The target is a DUF7674 domain-containing protein from Streptomyces; DUF marks a domain of unknown function. The sequence used here may be only one domain of the full protein.

Target sequence: MSTPTWWSELLGASQVLAESDREEVREWRNKPDGEDLVVPTERDEDDVPPLTARLGLLAGAFCKNVPAMPSEERRRVLGVLERIMATESHEDRTAVGTGFLEPLLMAWDEGFDLRLIWGELGRESRSFCLALNEFWGVESPDWMRGE

The binder is a nanobody, a single antibody domain that reaches its target mainly through three loops, CDR1, CDR2 and CDR3. Both chains are numbered straight along the sequence, not by an antibody scheme.

Starting binder sequence: QVQLVESGGGPVEAGGSLRLSCAASGRTKYIFYVAWFRQAPGKEREFLSVLPWSSSRPSIADSVKGRFTMSRDPAKITVYLQMNGLKPEDTAVYYCAATWRGGYGLVPSEDFYDDWGQGTQVTVSS

The two are predicted to dock like this:
């Protein structure tokens, strides 16, 4: 699937994420390591990383920036994710769930303090994370289940 | 696109162990899941295990749980399948596969994977 209609809404929630995505798209198009110069094709909305990979890169940027991110910006990002999880197609919900929410849980496994943002995740987002823990055989702690 | 090359197969006696490797090259940054499958003669491909590319926590199929484990070396673009307690019915060609798509409920489906290695033969003798 090419760039979804909600992509600009997600990037609009955070300048840090928007800048991260621009750099990732630039890298995707140019192939800097060891290749001959590649003249960028004309603007092409389809010349972007695969959607779930693109979302995972944003999730990584999000996790790295959470400690210094203004709480309003953090809530805007999580709010956009929740709107997508609650109102968009099954395909879009699956893409956000496995592309963004799953990497949050992976970061948690690797030391990211997920409690910083858990209370700000919406109900659909939290429900998806609990299902992911079940699938991967991870016991959800009490603070995930208490709400 | 990624290229996947399996290695480490060969003959082994029942009860023995083997460690298979899958070396990935190309646009590996965009891999989401890597999985192991096998195919015995005359059988369909069988899902064995899957690992999210950025994680160290695999999911292992019930049929081999407790005998097989999966891991990845983050310093190298290589995934491993450790096989212990091998039986003659484990004789098969073993394949490494990668996808750039999310969809954890689809991970057992061979159609979910975009890139496949050529396979490595494991032959377990009694």
């Amino acid at each position: 699937m090419s760039t979804p209609t909600w992509w600009s809404e997600l990037l609009g929630a955070s300048q840090v994420l928007a800048e991260s995505d621009r750099e990732e798209v630039r890298e995707w198009r140019n192939k800097p390591d060891g290749e001959d110069l590649v003249v960028p094709t004309e603007r092409d909305e389809d010349d972007v990383p695969p959607l779930t990979a693109r979302l995972g890169l944003l999730a990584g940027a999000f996790c790295k920036n959470v400690p210094a991110m203004p709480s309003e910006e953090r809530r805007r990002v999580l709010g956009v994710l929740e709107r997508i999880m609650a109102t968009e197609s099954h395909e879009d919900r699956t893409a956000v769930g496995t592309g963004f929410l799953e990497p949050l849980l992976m970061a948690w496994d690797e030391g990211f303090d997920l409690r910083l943002i858990w209370g700000e995740l919406g109900r659909e987002s939290r429900s998806f994370c609990l299902a992911l823990n079940e699938f991967w055989g991870v016991e959800s702690p009490d603070w995930m289940r208490g709400e | 696109q990624v290229q996947l090359v399996e290695s480490g197969g060969g003959p082994v006696e029942a009860g023995g162990s083997l460690r298979l490797s899958c070396a990935a090259s190309g646009r590996t940054k965009y891999i989401f899941y890597v999985a192991w499958f096998r195919q015995a003669p005359g059988k369909e491909r069988e899902f064995l295990s899957v690992l999210p590319w950025s994680s160290s926590r695999p999911s292992i199929a019930d049929s081999v749980k407790g005998r097989f484990t999966m891991s990845r070396d983050p310093a190298k673009i290589t995934v491993y399948l450790q096989m212990n307690g091998l039986k003659p019915e484990d004789t098969a060609v073993y394949y490494c596969a990668a996808t750039w798509r999310g969809g954890y409920g689809l991970v057992p489906s061979e159609d979910f994977y975009d890139d496949w290695g050529q396979g490595t033969q494991v032959t377990v003798s009694s």

Now look at the site. It is mostly helical, and it offers three kinds of surface. There is an acidic edge, with the target's E24 and E27 at one end and E102 and D109 further along. There is a greasy patch around W28, P49, P50, A53 and L57. And there is an aromatic cluster built from F128, F135 and W136, with L132 beside it. In the starting model, CDR1 covers the first end, CDR2 reaches D109 and W136, and CDR3 lies near T52, T98 and F135.

Every structure and every binding effect below is calculated; nothing has been measured at the bench. Each mutant is compared with the parent, meaning the best design so far.

## L51R

Start in CDR2 of the binder. L51 is greasy, yet it makes no steady contact with the target. The mutation L51R replaces it with a long, positively charged side chain. Does the L51R mutant still hold onto the target as well as before?

Result: Yes, and even better, according to the prediction. L51R becomes part of the parent.

R51 itself only grazes the target's W136, so its own contacts do not really explain the gain. Nearby, the binder's S55 now hydrogen-bonds to D109 and R57 to N133, which may be part of the answer.

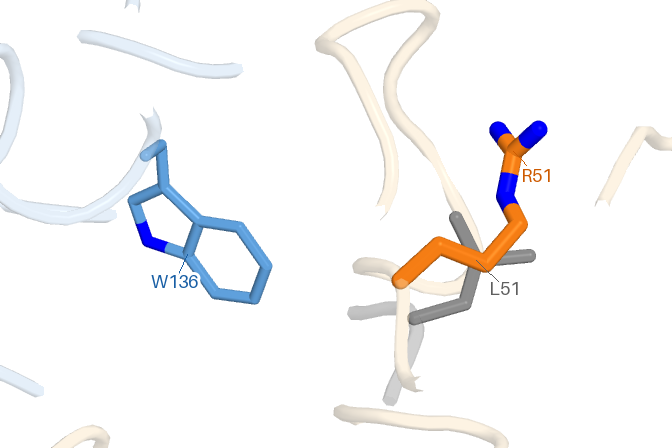
The L51R mutation beside the target's W136, with the old side chain in gray, the new one in orange and the target in blue. These views use one predicted model apiece and draw its polar contacts as dashes; some don't hold up in repeat predictions, and the text doesn't count them.

## P58K with S59R

Stay in CDR2 and change two neighbors at once. In the parent, P58 rests against the target's V138, while S59 has no steady partner. P58K and S59R both bring in long, positive side chains. Does the double mutant weaken or strengthen the association of the binder with the target?

Result: It is predicted to strengthen it. Both mutations are carried forward.

K58 merely skims W136. R59 does much more: its side chain hydrogen-bonds to the backbone of F135 and lies against both F135 and W136. The new reach of R59 probably helps, but this pair alone cannot divide the credit.

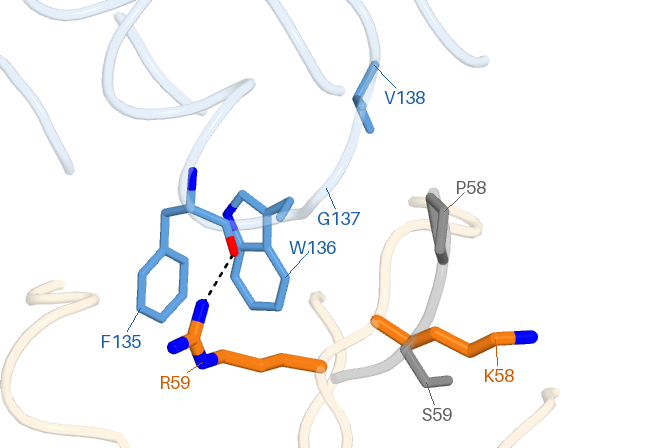
P58K and S59R near the target's F135, W136, G137 and V138.

## Y104R

Move to CDR3. The binder's Y104 sits among the target's T98, F128, L132 and F135, a largely greasy pocket. Y104R puts a charge there. Should we worry that Y104R might wreck binding?

Result: No, the prediction is that it leaves binding about where it was. The parent keeps Y104.

R104 holds on to F135 but gives up the other three contacts. The long arginine can still lie along an aromatic ring, and that may be enough to make up for the lost tyrosine.

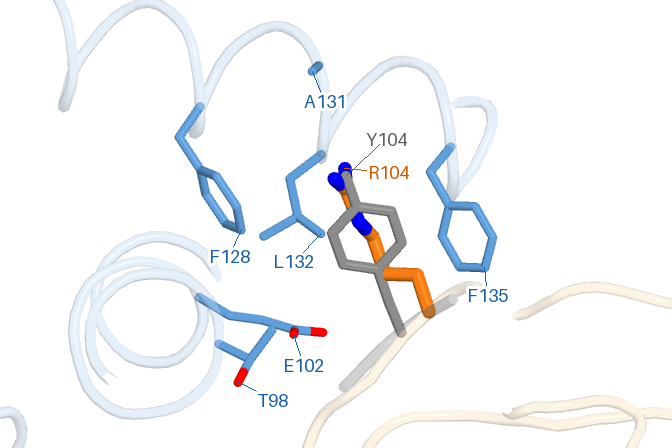
Y104R among the target's T98, E102, F128, A131, L132 and F135.

## R59M

Back to R59, which hydrogen-bonds to the backbone of the target's F135 and covers F135 and W136. R59M keeps a fairly long side chain but removes the charge and the hydrogen bond. Is the R59M mutant a weaker or stronger partner for the target?

Result: Apparently neither; the two are predicted to be about equal. The parent keeps R59.

M59 still covers both F135 and W136. The likely reading is that greasy contact with these rings can stand in for the arginine's hydrogen bond.

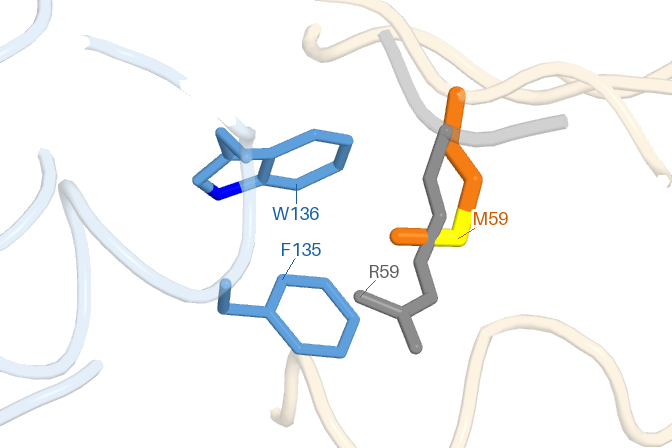
R59M against the target's F135 and W136.

## K29S with R59S

Here two long side chains are cut short together. In CDR1, K29 forms salt bridges with the target's E24 and E27. In CDR2, R59 holds F135 and W136 as just described. Could K29S plus R59S cost the binder some of its grip on the target?

Result: Yes, the grip is predicted to loosen, and by a large margin. Neither mutation is kept.

S29 reaches nothing steadily, and S59 touches only W136. The binder's Y30 picks up a hydrogen bond to E24, but that does not rescue the mutant. Losing a positive charge opposite two glutamates is a plausible cause, though the pair does not show how much each mutation contributes.

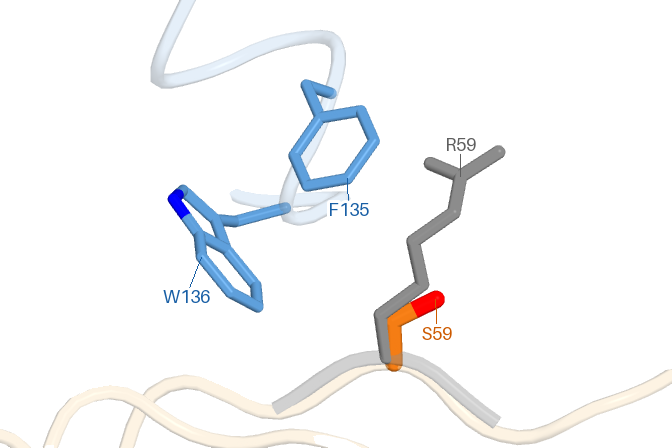
The R59S half of the double mutant, beside the target's F135 and W136.

## Y30H

Next door to K29 is Y30, which nestles against the target's W28, P49, A53 and L57. Y30H keeps an aromatic ring, but a smaller and more polar one. Could Y30H weaken the interaction with the target?

Result: Yes, it likely weakens it, by a plain margin in the prediction. The parent keeps Y30.

H30 stays in touch with W28 only; P49, A53 and L57 lose their partner. A small polar ring probably fills this greasy patch less well than tyrosine does.

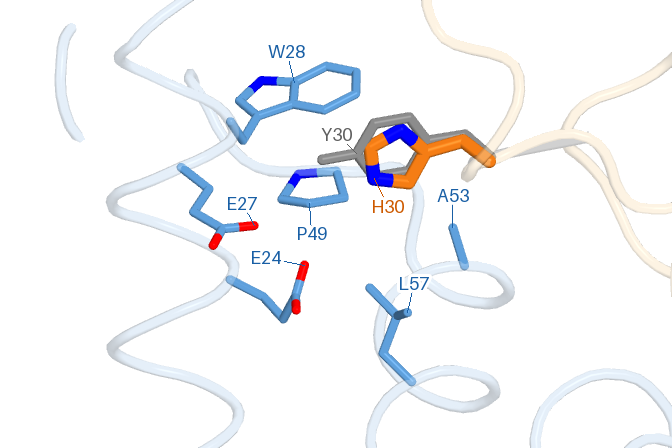
Y30H near the target's E24, E27, W28, P49, A53 and L57.

## R27K with G103I

Two loops change together. In CDR1, R27 lies on the target's W28 and its side chain hydrogen-bonds to that residue's backbone. In CDR3, the backbone of G103 hydrogen-bonds to T98. R27K swaps one positive residue for another; G103I adds a greasy side chain where there was none. Does this double mutant still hold onto the target as well as before?

Result: Yes, about as well, by prediction. With no gain, neither mutation is adopted.

K27 loses its hold on W28 and sits near the target's K31, a like charge. I103 makes only glancing contact with T94 and T98. These losses come without a visible penalty, and the contacts do not say why; one mutation could be masking the other.

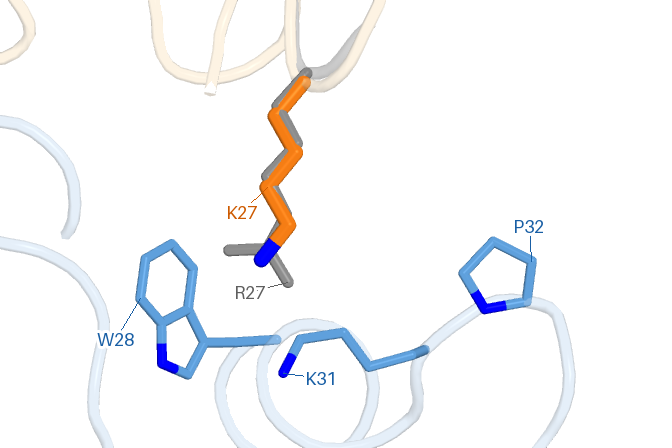
The R27K half of the double mutant, near the target's W28, K31 and P32.

## Y104T

Return to Y104 and its neighbors T98, F128, L132 and F135. Y104T trims the large ring to a small, polar side chain. Does the Y104T mutant weaken or strengthen the association of the binder with the target?

Result: It does neither, as far as the prediction can tell. Y104 stays in the parent.

T104 keeps contact with F135 alone, just as R104 does. Backbone hydrogen bonds from G102 and G103 also drop out of the model. The tyrosine's wider contacts seem to be worth less than their number suggests.

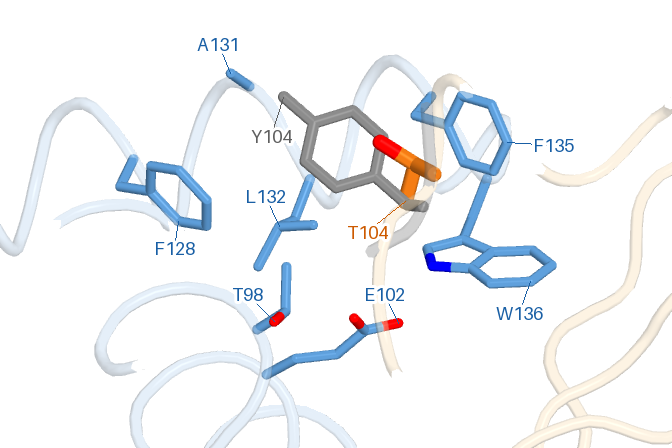
Y104T among the target's T98, E102, F128, A131, L132, F135 and W136.

## W100H

Also in CDR3, W100 lies against the target's P50, and its backbone hydrogen-bonds to T52. W100H replaces the biggest aromatic side chain with a much smaller one. Should we worry that W100H might wreck binding?

Result: No, it seems to leave binding alone in the prediction. The parent keeps W100.

H100 still meets P50, although the backbone hydrogen bond to T52 is gone. A smaller aromatic ring is apparently sufficient against this proline.

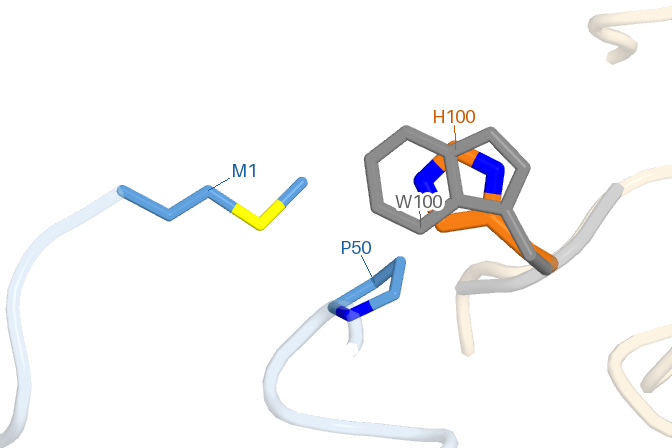
W100H beside the target's M1 and P50.

## G102P

Two residues along is G102, which has no side chain. Its backbone hydrogen-bonds to the target's T52. G102P introduces a rigid ring. Is the G102P mutant a weaker or stronger partner for the target?

Result: Weaker, it appears from the prediction, and plainly so. G102 stays.

P102 gains contact with T52, T94 and A95 but loses the backbone hydrogen bond. More contact does not mean a better fit: proline is bulkier and stiffer than glycine, and this tight spot probably suits it poorly.

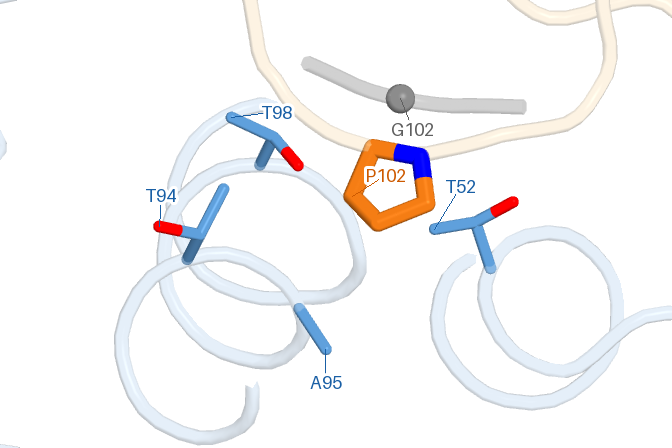
G102P near the target's T52, T94, A95 and T98.

## K58M

One half of the earlier CDR2 pair now gets its own test. K58 just brushes the target's W136. K58M removes its charge while keeping a similar length. Could K58M cost the binder some of its grip on the target?

Result: No, the grip is predicted to stay as before. K58 remains in the parent.

M58 brushes W136 just as lightly. With so little contact either way, the charge at this position probably matters little.

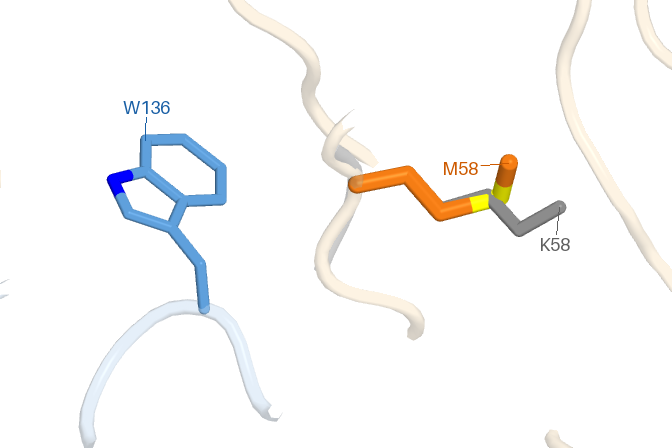
K58M beside the target's W136.

## R59S with G102S

Two positions seen before are now combined. R59 covers F135 and W136 and hydrogen-bonds to the backbone of F135; G102 hydrogen-bonds through its backbone to T52. R59S shortens the first, and G102S adds a small polar side chain to the second. Could the pair weaken the interaction with the target?

Result: Yes, it likely weakens it, by a plain margin in the prediction. Both mutations are dropped.

S59 reaches only W136. S102 finds a new hydrogen bond to T98, yet this does not compensate. The shorter reach at 59 is one likely cause, but crowding at 102 could equally contribute.

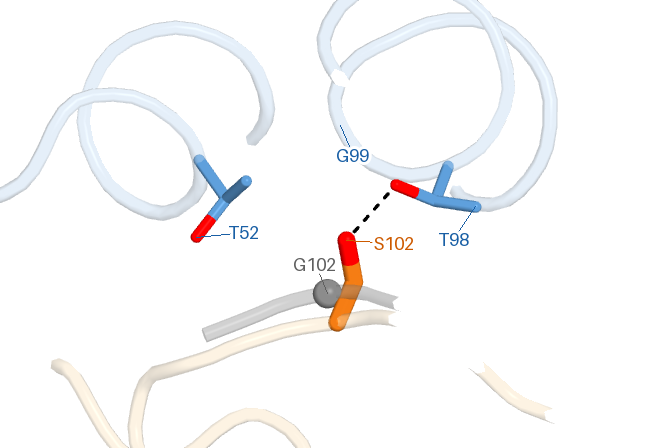
The G102S half of the double mutant, near the target's T52, T98 and G99.

## S54R

In CDR2, S54 has only marginal contact with the target's M106 and E110. S54R offers a long positive side chain close to that glutamate. Does the S54R mutant still hold onto the target as well as before?

Result: Yes, just as well, the prediction suggests, but no better. S54 is retained.

R54 has the same marginal contact with M106 and E110, and no salt bridge forms in the model. A charge probably brings little when it does not settle on a partner.

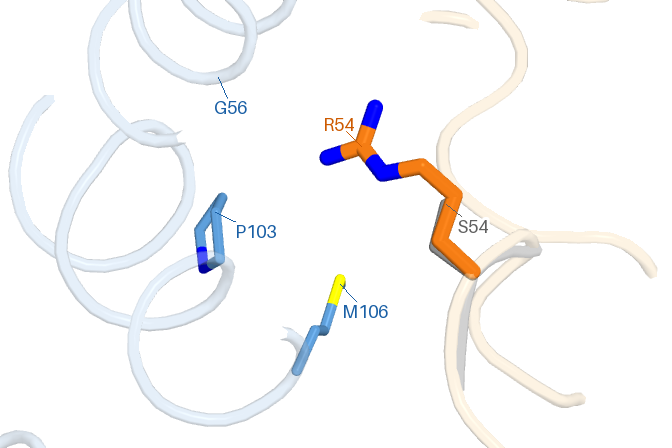
S54R near the target's G56, P103 and M106.

## F32H

In CDR1, F32 lies against the target's T98, P103 and M106, with the acidic E102 close by. F32H exchanges a greasy ring for a polar one. Does the F32H mutant weaken or strengthen the association of the binder with the target?

Result: It is predicted to strengthen it, plainly. F32H joins the parent.

H32 contacts T52 and hydrogen-bonds to E102. Elsewhere, S55 loses its hydrogen bond to D109, so the gain comes despite a loss. A ring that can also satisfy an acidic neighbor likely suits this spot better than a purely greasy one.

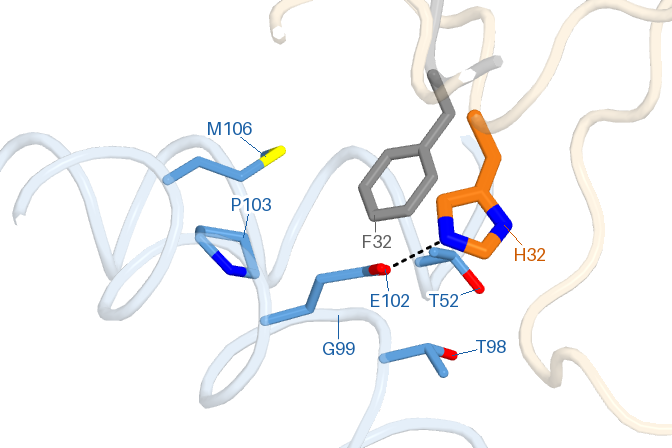
F32H among the target's T52, T98, G99, E102, P103 and M106.

## Y104V

Y104 now touches F128, L132 and F135. Y104V makes the side chain small and greasy. Should we worry that Y104V might wreck binding?

Result: No, binding is predicted to stay about the same. The parent keeps Y104.

V104 retains F135, and the binder's H32 gains a hydrogen bond to the backbone of T98. Charged, polar or greasy, each replacement at 104 still meets F135, which may be why the position is so tolerant.

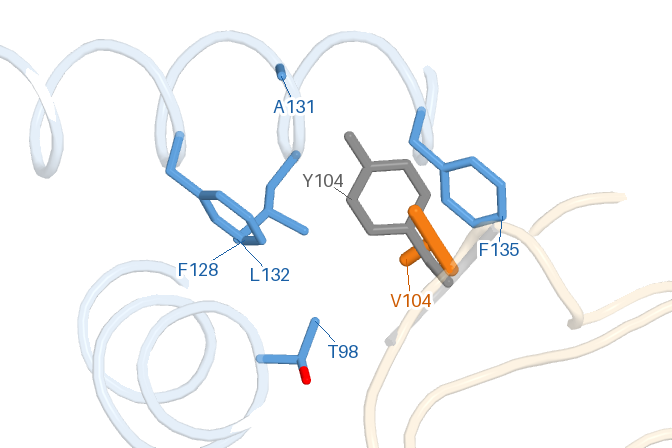
Y104V among the target's T98, F128, A131, L132 and F135.

## G26Y

At the start of CDR1, G26 has no steady contact with the target. G26Y adds a large aromatic side chain. Is the G26Y mutant a weaker or stronger partner for the target?

Result: Apparently neither, in the prediction. G26 stays.

Y26 finds no steady contact either. A big ring probably adds little if it has nothing on the target to rest against.

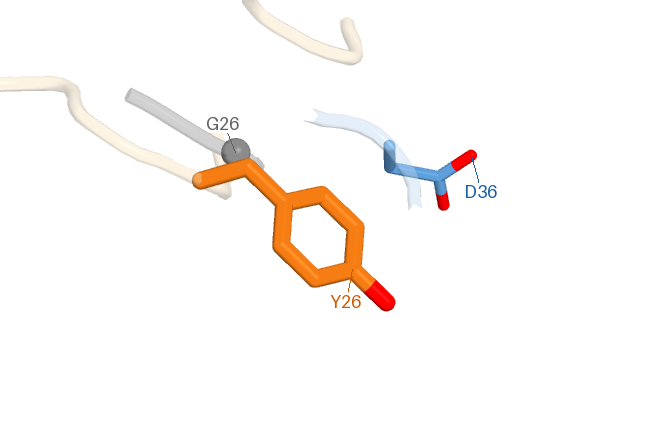
G26Y, with the target's D36 nearby.

## What this target wants from a binder

The best design carries L51R, P58K, S59R and F32H, and is predicted to bind far better than the starting one.

Final binder sequence: QVQLVESGGGPVEAGGSLRLSCAASGRTKYIHYVAWFRQAPGKEREFLSVRPWSSSRKRIADSVKGRFTMSRDPAKITVYLQMNGLKPEDTAVYYCAATWRGGYGLVPSEDFYDDWGQGTQVTVSS

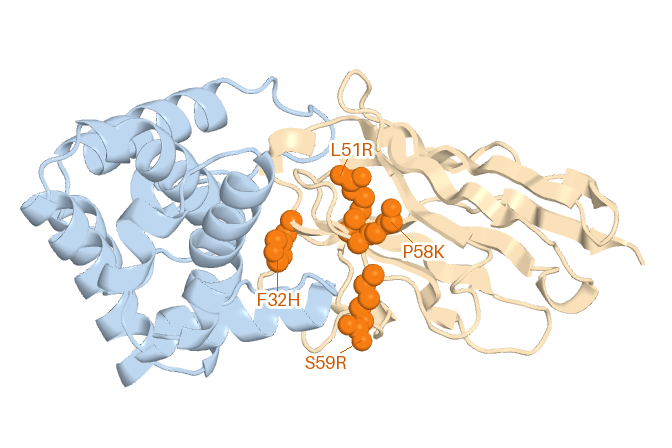
The whole final complex, with the target in pale blue, the binder in pale orange and the side chains that differ from the start as orange spheres.

The predictions favor a binder that matches each part of the site with its own chemistry. Facing E24 and E27, they favor a positive residue such as K29, although its removal was tested only together with R59S. Over W28, P49, A53 and L57, they favor a full-sized tyrosine at 30 rather than histidine. Beside E102, a polar ring at 32 does better than a purely greasy one.

Against F135 and W136, position 59 wants a long side chain. Arginine and methionine are predicted to serve equally well, while serine appears only in mutants that fare worse, each time with a second mutation. At 102, glycine is the safe choice: proline is predicted to hurt, and serine is suspect but not separately tested.

Other positions are forgiving. Position 104 accepts arginine, threonine or valine, 100 accepts histidine, and 58 accepts methionine, all without a clear predicted change. R51 is favored, though its contacts do not show why.

What should a designer avoid? Shortening the side chains that reach the glutamates or the aromatic cluster, shrinking Y30, and crowding G102. Nor should one expect much from size or charge added where it finds no steady partner, as at 26 and 54. The salt bridge between the binder's R57 and the target's D109 persists in the final model and looks worth keeping, but no mutation tests it.